# Mutating a nanobody against a Brucellaceae NYN domain-containing protein

The target is an NYN domain-containing protein from Brucellaceae.

Target sequence: MPSTFHTQKCCVLLDGNYVDRLSRHLRFDFIQFQEFMNRRYLVSNYIYYSTVPYSDDEFPKRRLLDWLSYNGFIVREKFESRHQHRNRLDSSSDLSLDIAVCALETCDHLDGILFVTNDTDMLAAISELQRRSKWVALAGELGRSEIGISEDLRRAADLCLPIDAIFNDGLRERSPDPVAG

Starting nanobody, numbered sequentially rather than by an antibody scheme: QVQLQESGGGLVQAGGSLRLSCAASGNTFSAYDMGWYRQAPGKERELVASILTSGITNYADSVKGRFTISRDNAKNTVYLQMNSLKPEDTAVYYCAAAIPAGPYATTFYEEDVVYWGQGTQVTVSS

Here is the predicted structure of the unmutated complex.
């Protein structure tokens, strides 16, 4: 029997800018993430949002986006204007609005939504989804850090998943583990 | 990374009491469902008690009414109060931390455990 804990249907929406920031501190294993979620939910879609630079320069992330599209992710690309690419002041390309609109447009046939994000601009979307009787989960860094999910977001969500713990399962190899004995 | 360290085990007479503690390192303890397992020699490991992030508790039938699980998120600690101990309770007791199964979950699942403690021996003499 498959290890499903719920018959709950959900969609997983990933803010690629946040995933990039997490990847500076941990190895974000997309296959492990899918396996973890698929054991718990009936996931209708994994949707990965990414900014894509205007420039015809090398885009090192292109290989990742291609890989994601062949490995069970819907990749949604938001092209930066030439001005935005050269600015470099921050990732002001706002994926949160696009992600929120997607969640609100698709939630009617779902029981819930999981976001991989720490952007507090999602608070309004979380509230609206919950008013529509949809649960909202967040996955990300839960410790106090610059990439951490804020206390406001943690209080708003129905569930927060510690993203680094998800990947610990994938690093645990079958070994002569005294606990497993 | 979370490390779990059990304490409070030892030798006790039947009918006595012990309180196990499991201290967790790190500041994300409140995000995990917590459980106590035990393994007697020659037997399979079994879940004794669990307490979810929601506060829901569950107990094995063999310990209901005698054992109480609780947690203190401010101290990053989960407790197992064991009363009316029997020789059958003799085992190594393990603390476990699991990623929550879902927003409406009521059950602790071993397959979701990501951290295990080293264990503490409880021996109940007749």
């Amino acid at each position: 029997m498959p290890s499903t804990f719920h018959t709950q249907k959900c969609c997983v929406l990933l803010d690629g800018n946040y995933v990039d920031r997490l990847s500076r501190h941990l190895r974000f294993d997309f296959i492990q993430f899918q396996e973890f979620m698929n054991r718990r939910y009936l996931v209708s879609n994994y949707i990965y949002y990414s900014t894509v630079p205007y420039s015809d320069d090398e885009f090192p992330k292109r290989r990742l986006l291609d890989w994601l599209s062949y490995n069970g992710f819907i990749v949604r690309e938001k092209f930066e204007s030439r001005h935005q690419h050269r600015n470099r002041l921050d990732s002001s390309s706002d994926l949160s609005l696009d992600i929120a609109v997607c969640a609100l447009e698709t939630c009617d046939h779902l029981d819930g939504i999981l976001f991989v994000t720490n952007d507090t601009d999602m608070l309004a979307a979380i509230s609206e989804l919950q008013r529509r009787s949809k649960w909202v989960a967040l996955a990300g860094e839960l410790g106090r850090s610059e990439i951490g999910i804020s206390e406001d977001l943690r209080r708003a969500a129905d569930l927060c998943l510690p993203i680094d713990a998800i990947f610990n399962d994938g690093l645990r190899e079958r070994s002569p583990d005294p606990v497993a004995g | 990374q979370v490390q779990l360290q059990e304490s409070g085990g030892g030798l006790v007479q039947a009918g006595g009491s012990l309180r196990l503690s499991c201290a967790a390192s790190g500041n994300t303890f409140s995000a995990y469902d917590m459980g106590w397992y035990r393994q007697a020699p020659g037997k399979e490991r079994e879940l004794v008690a669990s307490i979810l992030t929601s506060g829901i508790t569950n107990y094995a039938d063999s310990v209901k009414g005698r054992f109480t699980i609780s947690r203190d998120n401010a101290k990053n600690t989960v407790y197992l109060q064991m009363n009316s101990l029997k020789p059958e309770d003799t085992a190594v007791y393990y603390c476990a931390a699991a990623i929550p199964a879902g927003p409406y979950a009521t059950t602790f699942y071993e397959e979701d455990v990501v951290y295990w403690g080293q264990g503490t021996q409880v021996t109940v003499s007749s």

All structures and outcomes here are computed, and none is measured in the laboratory.

## Round 1: Y109I

Y109I, in the nanobody's CDR3, leaves the modelled interaction about as strong as before. The tyrosine only grazes target F5, and isoleucine finds no lasting partner, so the ring seems to contribute little. Elsewhere, the backbone of binder A101 gains a hydrogen bond to target R40, while binder A31 comes off target P162. The starting design remains the template, the best design so far, on which each round builds.

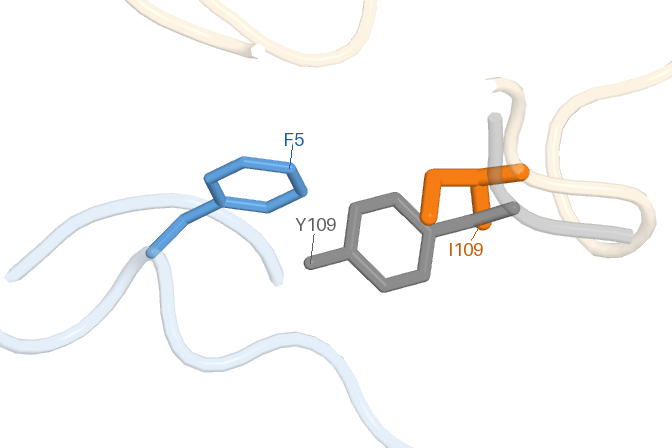
Y109I beside target F5, with the old side chain in gray, the new one in orange and target residues in blue. Each close-up shows one of several predicted models, with close polar atoms joined by dashes; the description keeps to bonds found in a majority of the models.

## Round 2: D112Y

With D112Y in CDR3, the design is less likely to bind, by the model. The aspartate forms salt bridges with target R39 and R40, whereas tyrosine merely rests against R40. Binder P103 also leaves target L159, although the backbone of framework Q1 picks up a hydrogen bond to target D164. The likely lesson is that a ring cannot replace a carboxylate beside these arginines. D112 stays.

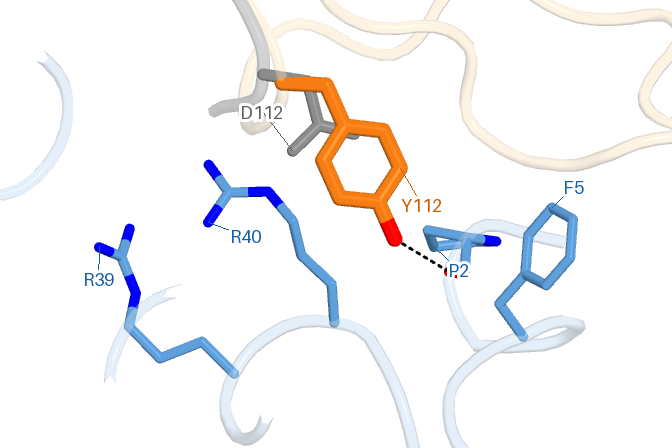
D112Y with target P2, F5, R39 and R40.

## Round 3: T28S/A105D/Y109T

The combination T28S/A105D/Y109T makes no real difference to the predicted interaction. In CDR1, serine lacks threonine's methyl group and loosens the contact with target L142. In CDR3, D105 just reaches target F5, while T109 gives up the tyrosine's faint contact with it. Framework contacts appear, from Q1 to target D164, Q39 to target P178 and Y94 to target P176, without net benefit. Small effects could be cancelling, and none of the mutations is kept.

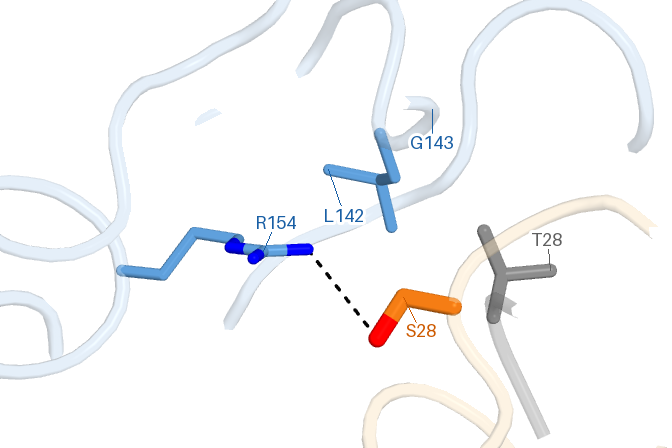
T28S with target L142, G143 and R154.

## Round 4: V113A

The modelled interaction is essentially unchanged by V113A. This CDR3 valine only brushes target R172, and alanine makes no persistent contact, so trimming it removes little from the interface. Binder A31 again loses target P162 at no evident cost. The template keeps its valine.

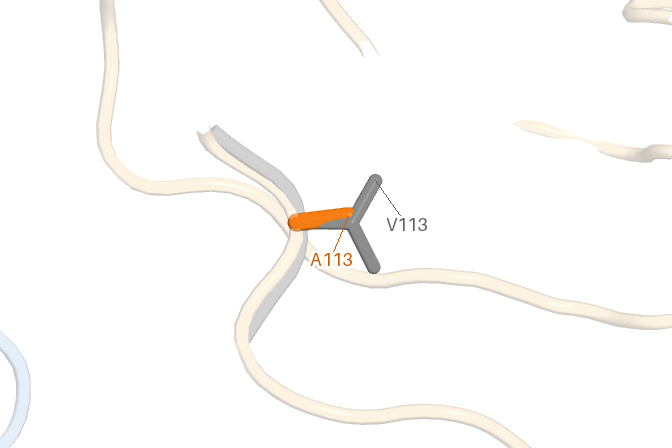
V113A, with no target residue near enough to be drawn.

## Round 5: V113F

V113F makes the modelled interaction much weaker. Phenylalanine finds no stable target partner, and the nanobody shifts its pose. Binder Y104 loses target W135 and binder A31 loses target P162, while binder P100 settles against target L161. Since alanine is tolerated, the trouble is probably bulk: the ring may disturb the way CDR3 sits, though its own contacts do not show how. The mutation is dropped.

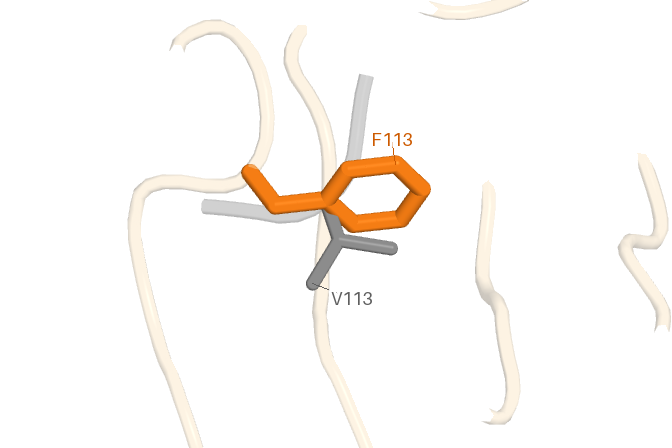
V113F, with no target residue close enough to appear.

## Round 6: Y109Q

By the model, Y109Q is about as likely to bind as the template. The glancing contact with target F5 disappears, glutamine makes no lasting replacement, and the pose moves. With isoleucine and glutamine both tolerated, binder position 109 looks peripheral. The template is unchanged.

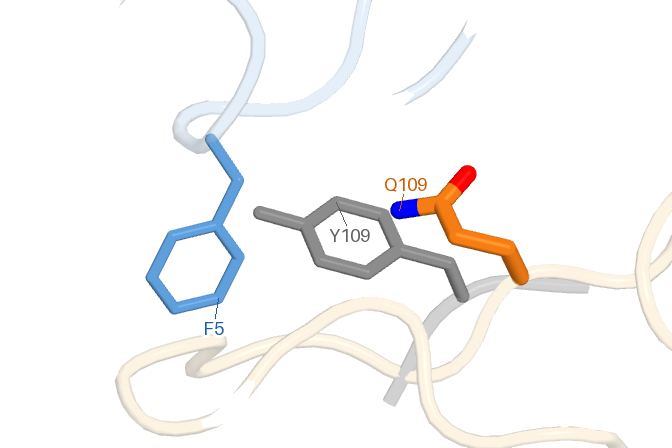
Y109Q next to target F5.

## Round 7: N27Q

N27Q, in CDR1, neither strengthens nor weakens the modelled interaction appreciably. Asparagine lies at the edge of contact with target G143 and R144. The longer glutamine lies against G143 and hydrogen bonds to the R144 backbone, while the pose shifts and binder Y109 meets target S3. These added contacts bring no net gain, perhaps because an exposed hydrogen bond largely replaces one to water. N27 is retained.

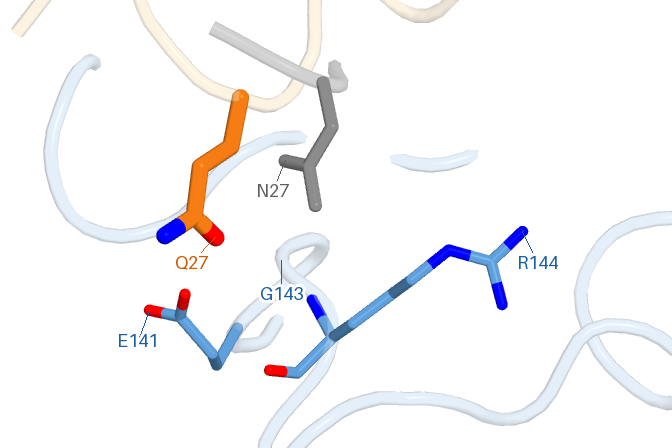
N27Q with target E141, G143 and R144.

## Round 8: A101T/Y109R/Y115E

Together, the CDR3 mutations A101T/Y109R/Y115E weaken the modelled interaction. Position 101 trades its packing on target F5 for a backbone hydrogen bond to target Y41. R109 puts a positive charge close to target R40. E115 forms a salt bridge with target R172 but gives up the tyrosine's hydrogen bond to target N168. In CDR1, A31 and Y32 lose target P162 and A165, respectively. Charge repulsion and the missing tyrosine are both plausible causes, but this round cannot separate them. The set is discarded.

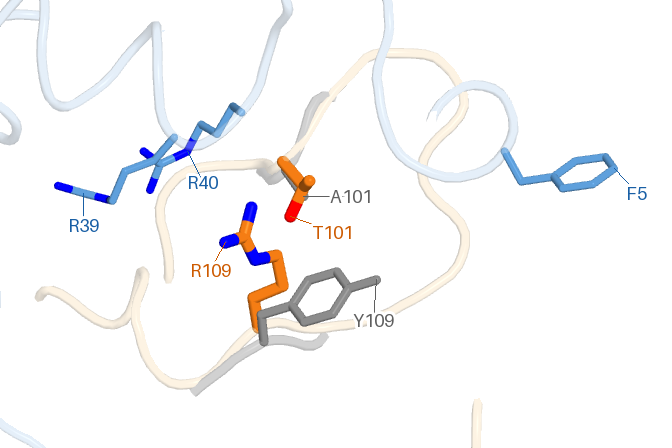
A101T and Y109R with target F5, R39 and R40.

## Round 9: Y104L

Predicted binding holds roughly level with Y104L. Leucine sits against target W135 as the CDR3 tyrosine does, suggesting that this contact needs hydrophobic surface more than an aromatic ring. Binder A31 once more leaves target P162, which looks like a dispensable contact. The template stays as it is.

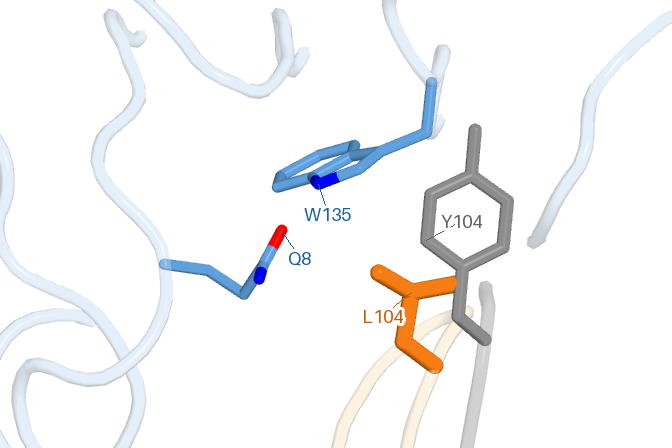
Y104L with target Q8 and W135.

## Round 10: G102Q

The modelled interaction gets stronger with G102Q. The CDR3 glycine makes only faint contact with target Y41 and L159. Glutamine extends this to target T4, F5 and R40, but touches all of them lightly, so its own contacts hardly explain the gain.

The clearer changes lie elsewhere. Binder Y104 now both packs against and hydrogen bonds to target D158, and framework Y94 meets target P176, while binder P103 lets go of target L159. Replacing a flexible glycine may help settle the loop against the target. G102Q becomes the new template.

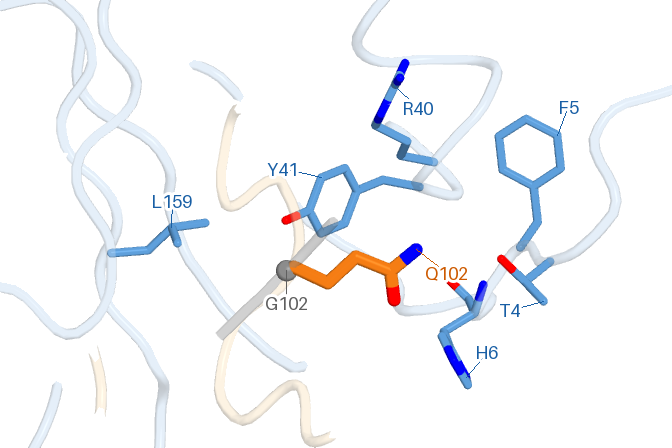
G102Q among target T4, F5, H6, R40, Y41 and L159.

## Round 11: T28S/Y104F/E111D

Adding T28S/Y104F/E111D makes the design more likely to bind, by the model. S28 keeps the contact with target L142. F104 still lies against target W135 and D158, though without a hydroxyl it loses the hydrogen bond to D158. The shorter D111 stays on target P2 but gives up a hydrogen bond to the backbone of target S3. Framework W116 also leaves target S175.

The contacts do not account for the improvement, and no single mutation can take the credit. The lost hydrogen bonds do appear dispensable in this setting. All three mutations join G102Q in the template.

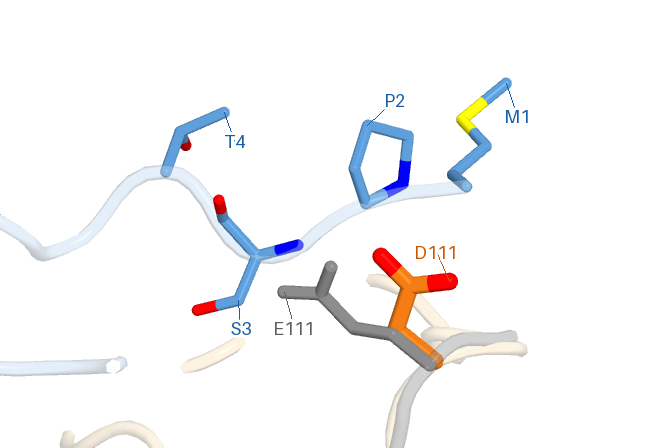
E111D with target M1, P2, S3 and T4.

## Round 12: Y115L

Y115L leaves the design far less likely to bind, by the model. The tyrosine at the end of CDR3 hydrogen bonds to target N168, which leucine can only graze. The losses spread: binder A31 comes off target L142, A101 off target F36 and F104 off target W135. New packing of binder I99 on target L161 and binder D112 on target R40 does not compensate. The tyrosine probably helps position the whole loop, through its hydroxyl, its ring or both, and the template keeps it.

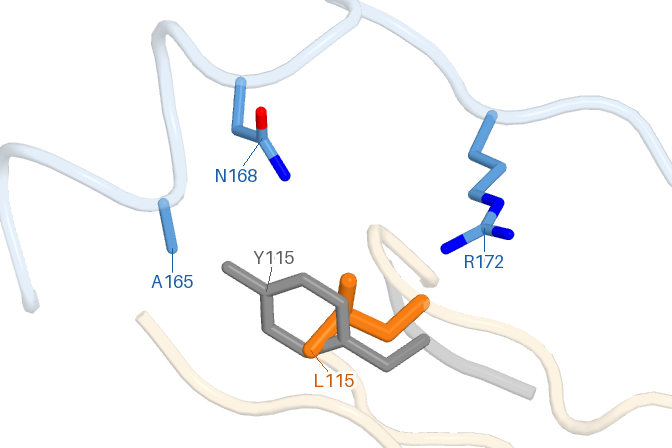
Y115L with target A165, N168 and R172.

## Round 13: S28G/I99L/Y115F

With S28G/I99L/Y115F, the modelled interaction weakens sharply. Glycine has almost no hold on target L142. In CDR3, L99 keeps target F36, P162 and A165 but, branching differently from isoleucine, loses I166. F115 packs against target A165 and N168 without the hydrogen bond.

Binder A31 and A101 again lose target L142 and F36. Binder P103 exchanges target Y41 for L159, and framework W116 regains target S175. The resemblance to Y115L points toward the missing hydroxyl, but the other mutations may share the blame. None is carried forward.

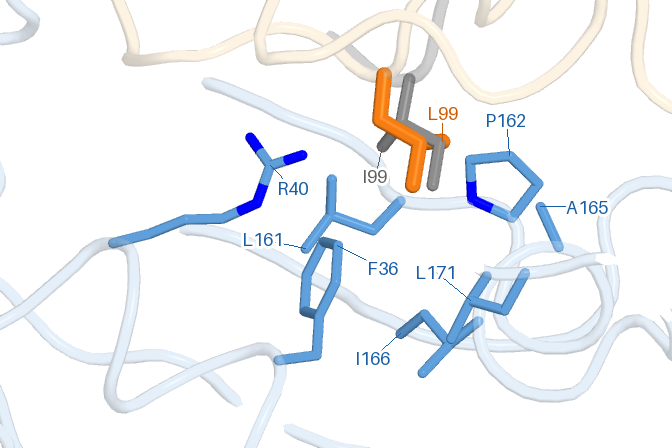
I99L among target F36, R40, L161, P162, A165, I166 and L171.

## Round 14: N27D/A31E/F104R

N27D/A31E/F104R lowers the predicted likelihood of binding. In this template, binder N27 contacts target G143 and hydrogen bonds to target E141 and the R144 backbone. Aspartate keeps G143 and R144 but loses E141, as expected when an amide donor becomes an acid.

E31 stays on target L142 and adds a salt bridge to target R154, while binder S30 loses its hydrogen bond to that arginine. R104 pairs with target D158 but abandons target W135, and the backbone of binder D111 gains a hydrogen bond to target R40. The new salt bridges, probably exposed to solvent, seem not to repay what is lost. The template stands.

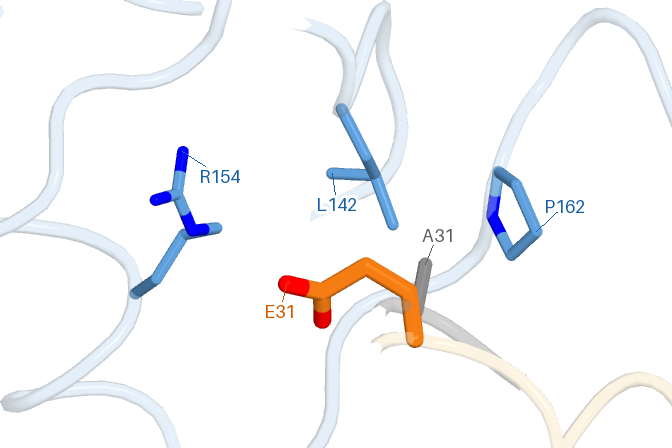
A31E with target L142, R154 and P162.

## Round 15: Y32F/I99S/D112E

The modelled interaction is far weaker with Y32F/I99S/D112E. The model cannot place this nanobody reliably, so there are no new contacts to interpret. In the template, Y32 rests on target P162 and A165, I99 covers those residues along with F36 and I166, and D112 pairs with target R40. A small polar serine on that largely hydrophobic patch is the obvious suspect, but removing the Y32 hydroxyl or lengthening the acid could also matter. The mutations are not kept.

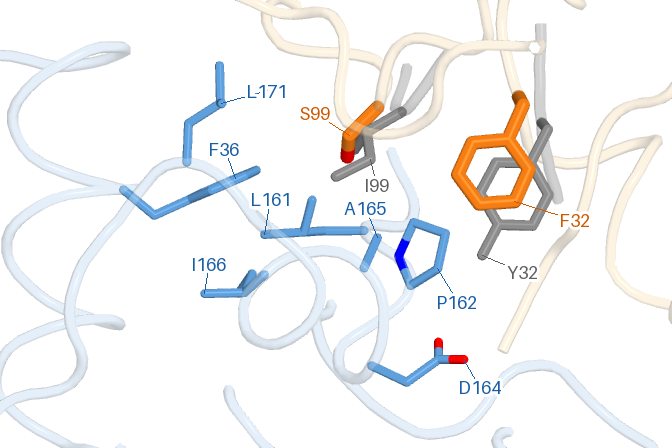
I99S and Y32F with target F36, L161, P162, D164, A165, I166 and L171.

## The resulting design

The best design is the round 11 template, T28S/G102Q/Y104F/E111D. By the model, it is far more likely to bind than the starting nanobody, and its interface is predicted with confidence.

Final sequence: QVQLQESGGGLVQAGGSLRLSCAASGNSFSAYDMGWYRQAPGKERELVASILTSGITNYADSVKGRFTISRDNAKNTVYLQMNSLKPEDTAVYYCAAAIPAQPFATTFYEDDVVYWGQGTQVTVSS

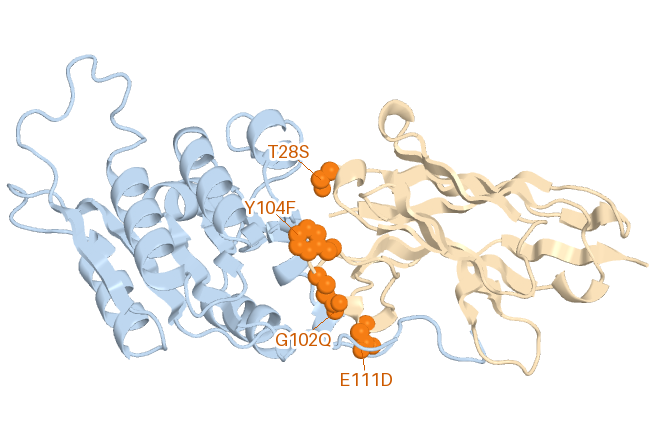
The whole final complex, with the target in pale blue, the nanobody in pale orange and side chains that differ from the start as orange spheres.

## What the predictions favor on this target

CDR3 carries most of the modelled interface. The predictions favor tyrosine at binder position 115 to hydrogen bond with target N168, and aspartate at 112 against target R40. They favor glutamine over glycine at 102, where it rests on target F5 in the final model. Binder position 104 suits a hydrophobic side chain against target W135, with phenylalanine in the best design.

Binder I99 and Y32 cover the target patch formed by F36, P162, A165 and I166, and are best kept, although neither is tested alone. In CDR1, an amide at 27 and small side chains at 28 and 31 fit the target's E141–R144 loop. Binder position 109 tolerates varied uncharged residues.

The predictions argue against a bulky ring at binder position 113, losing the charge at 112 or replacing Y115. With less certainty, they also disfavor positive charge near target R40 and trading hydrophobic packing for a salt bridge.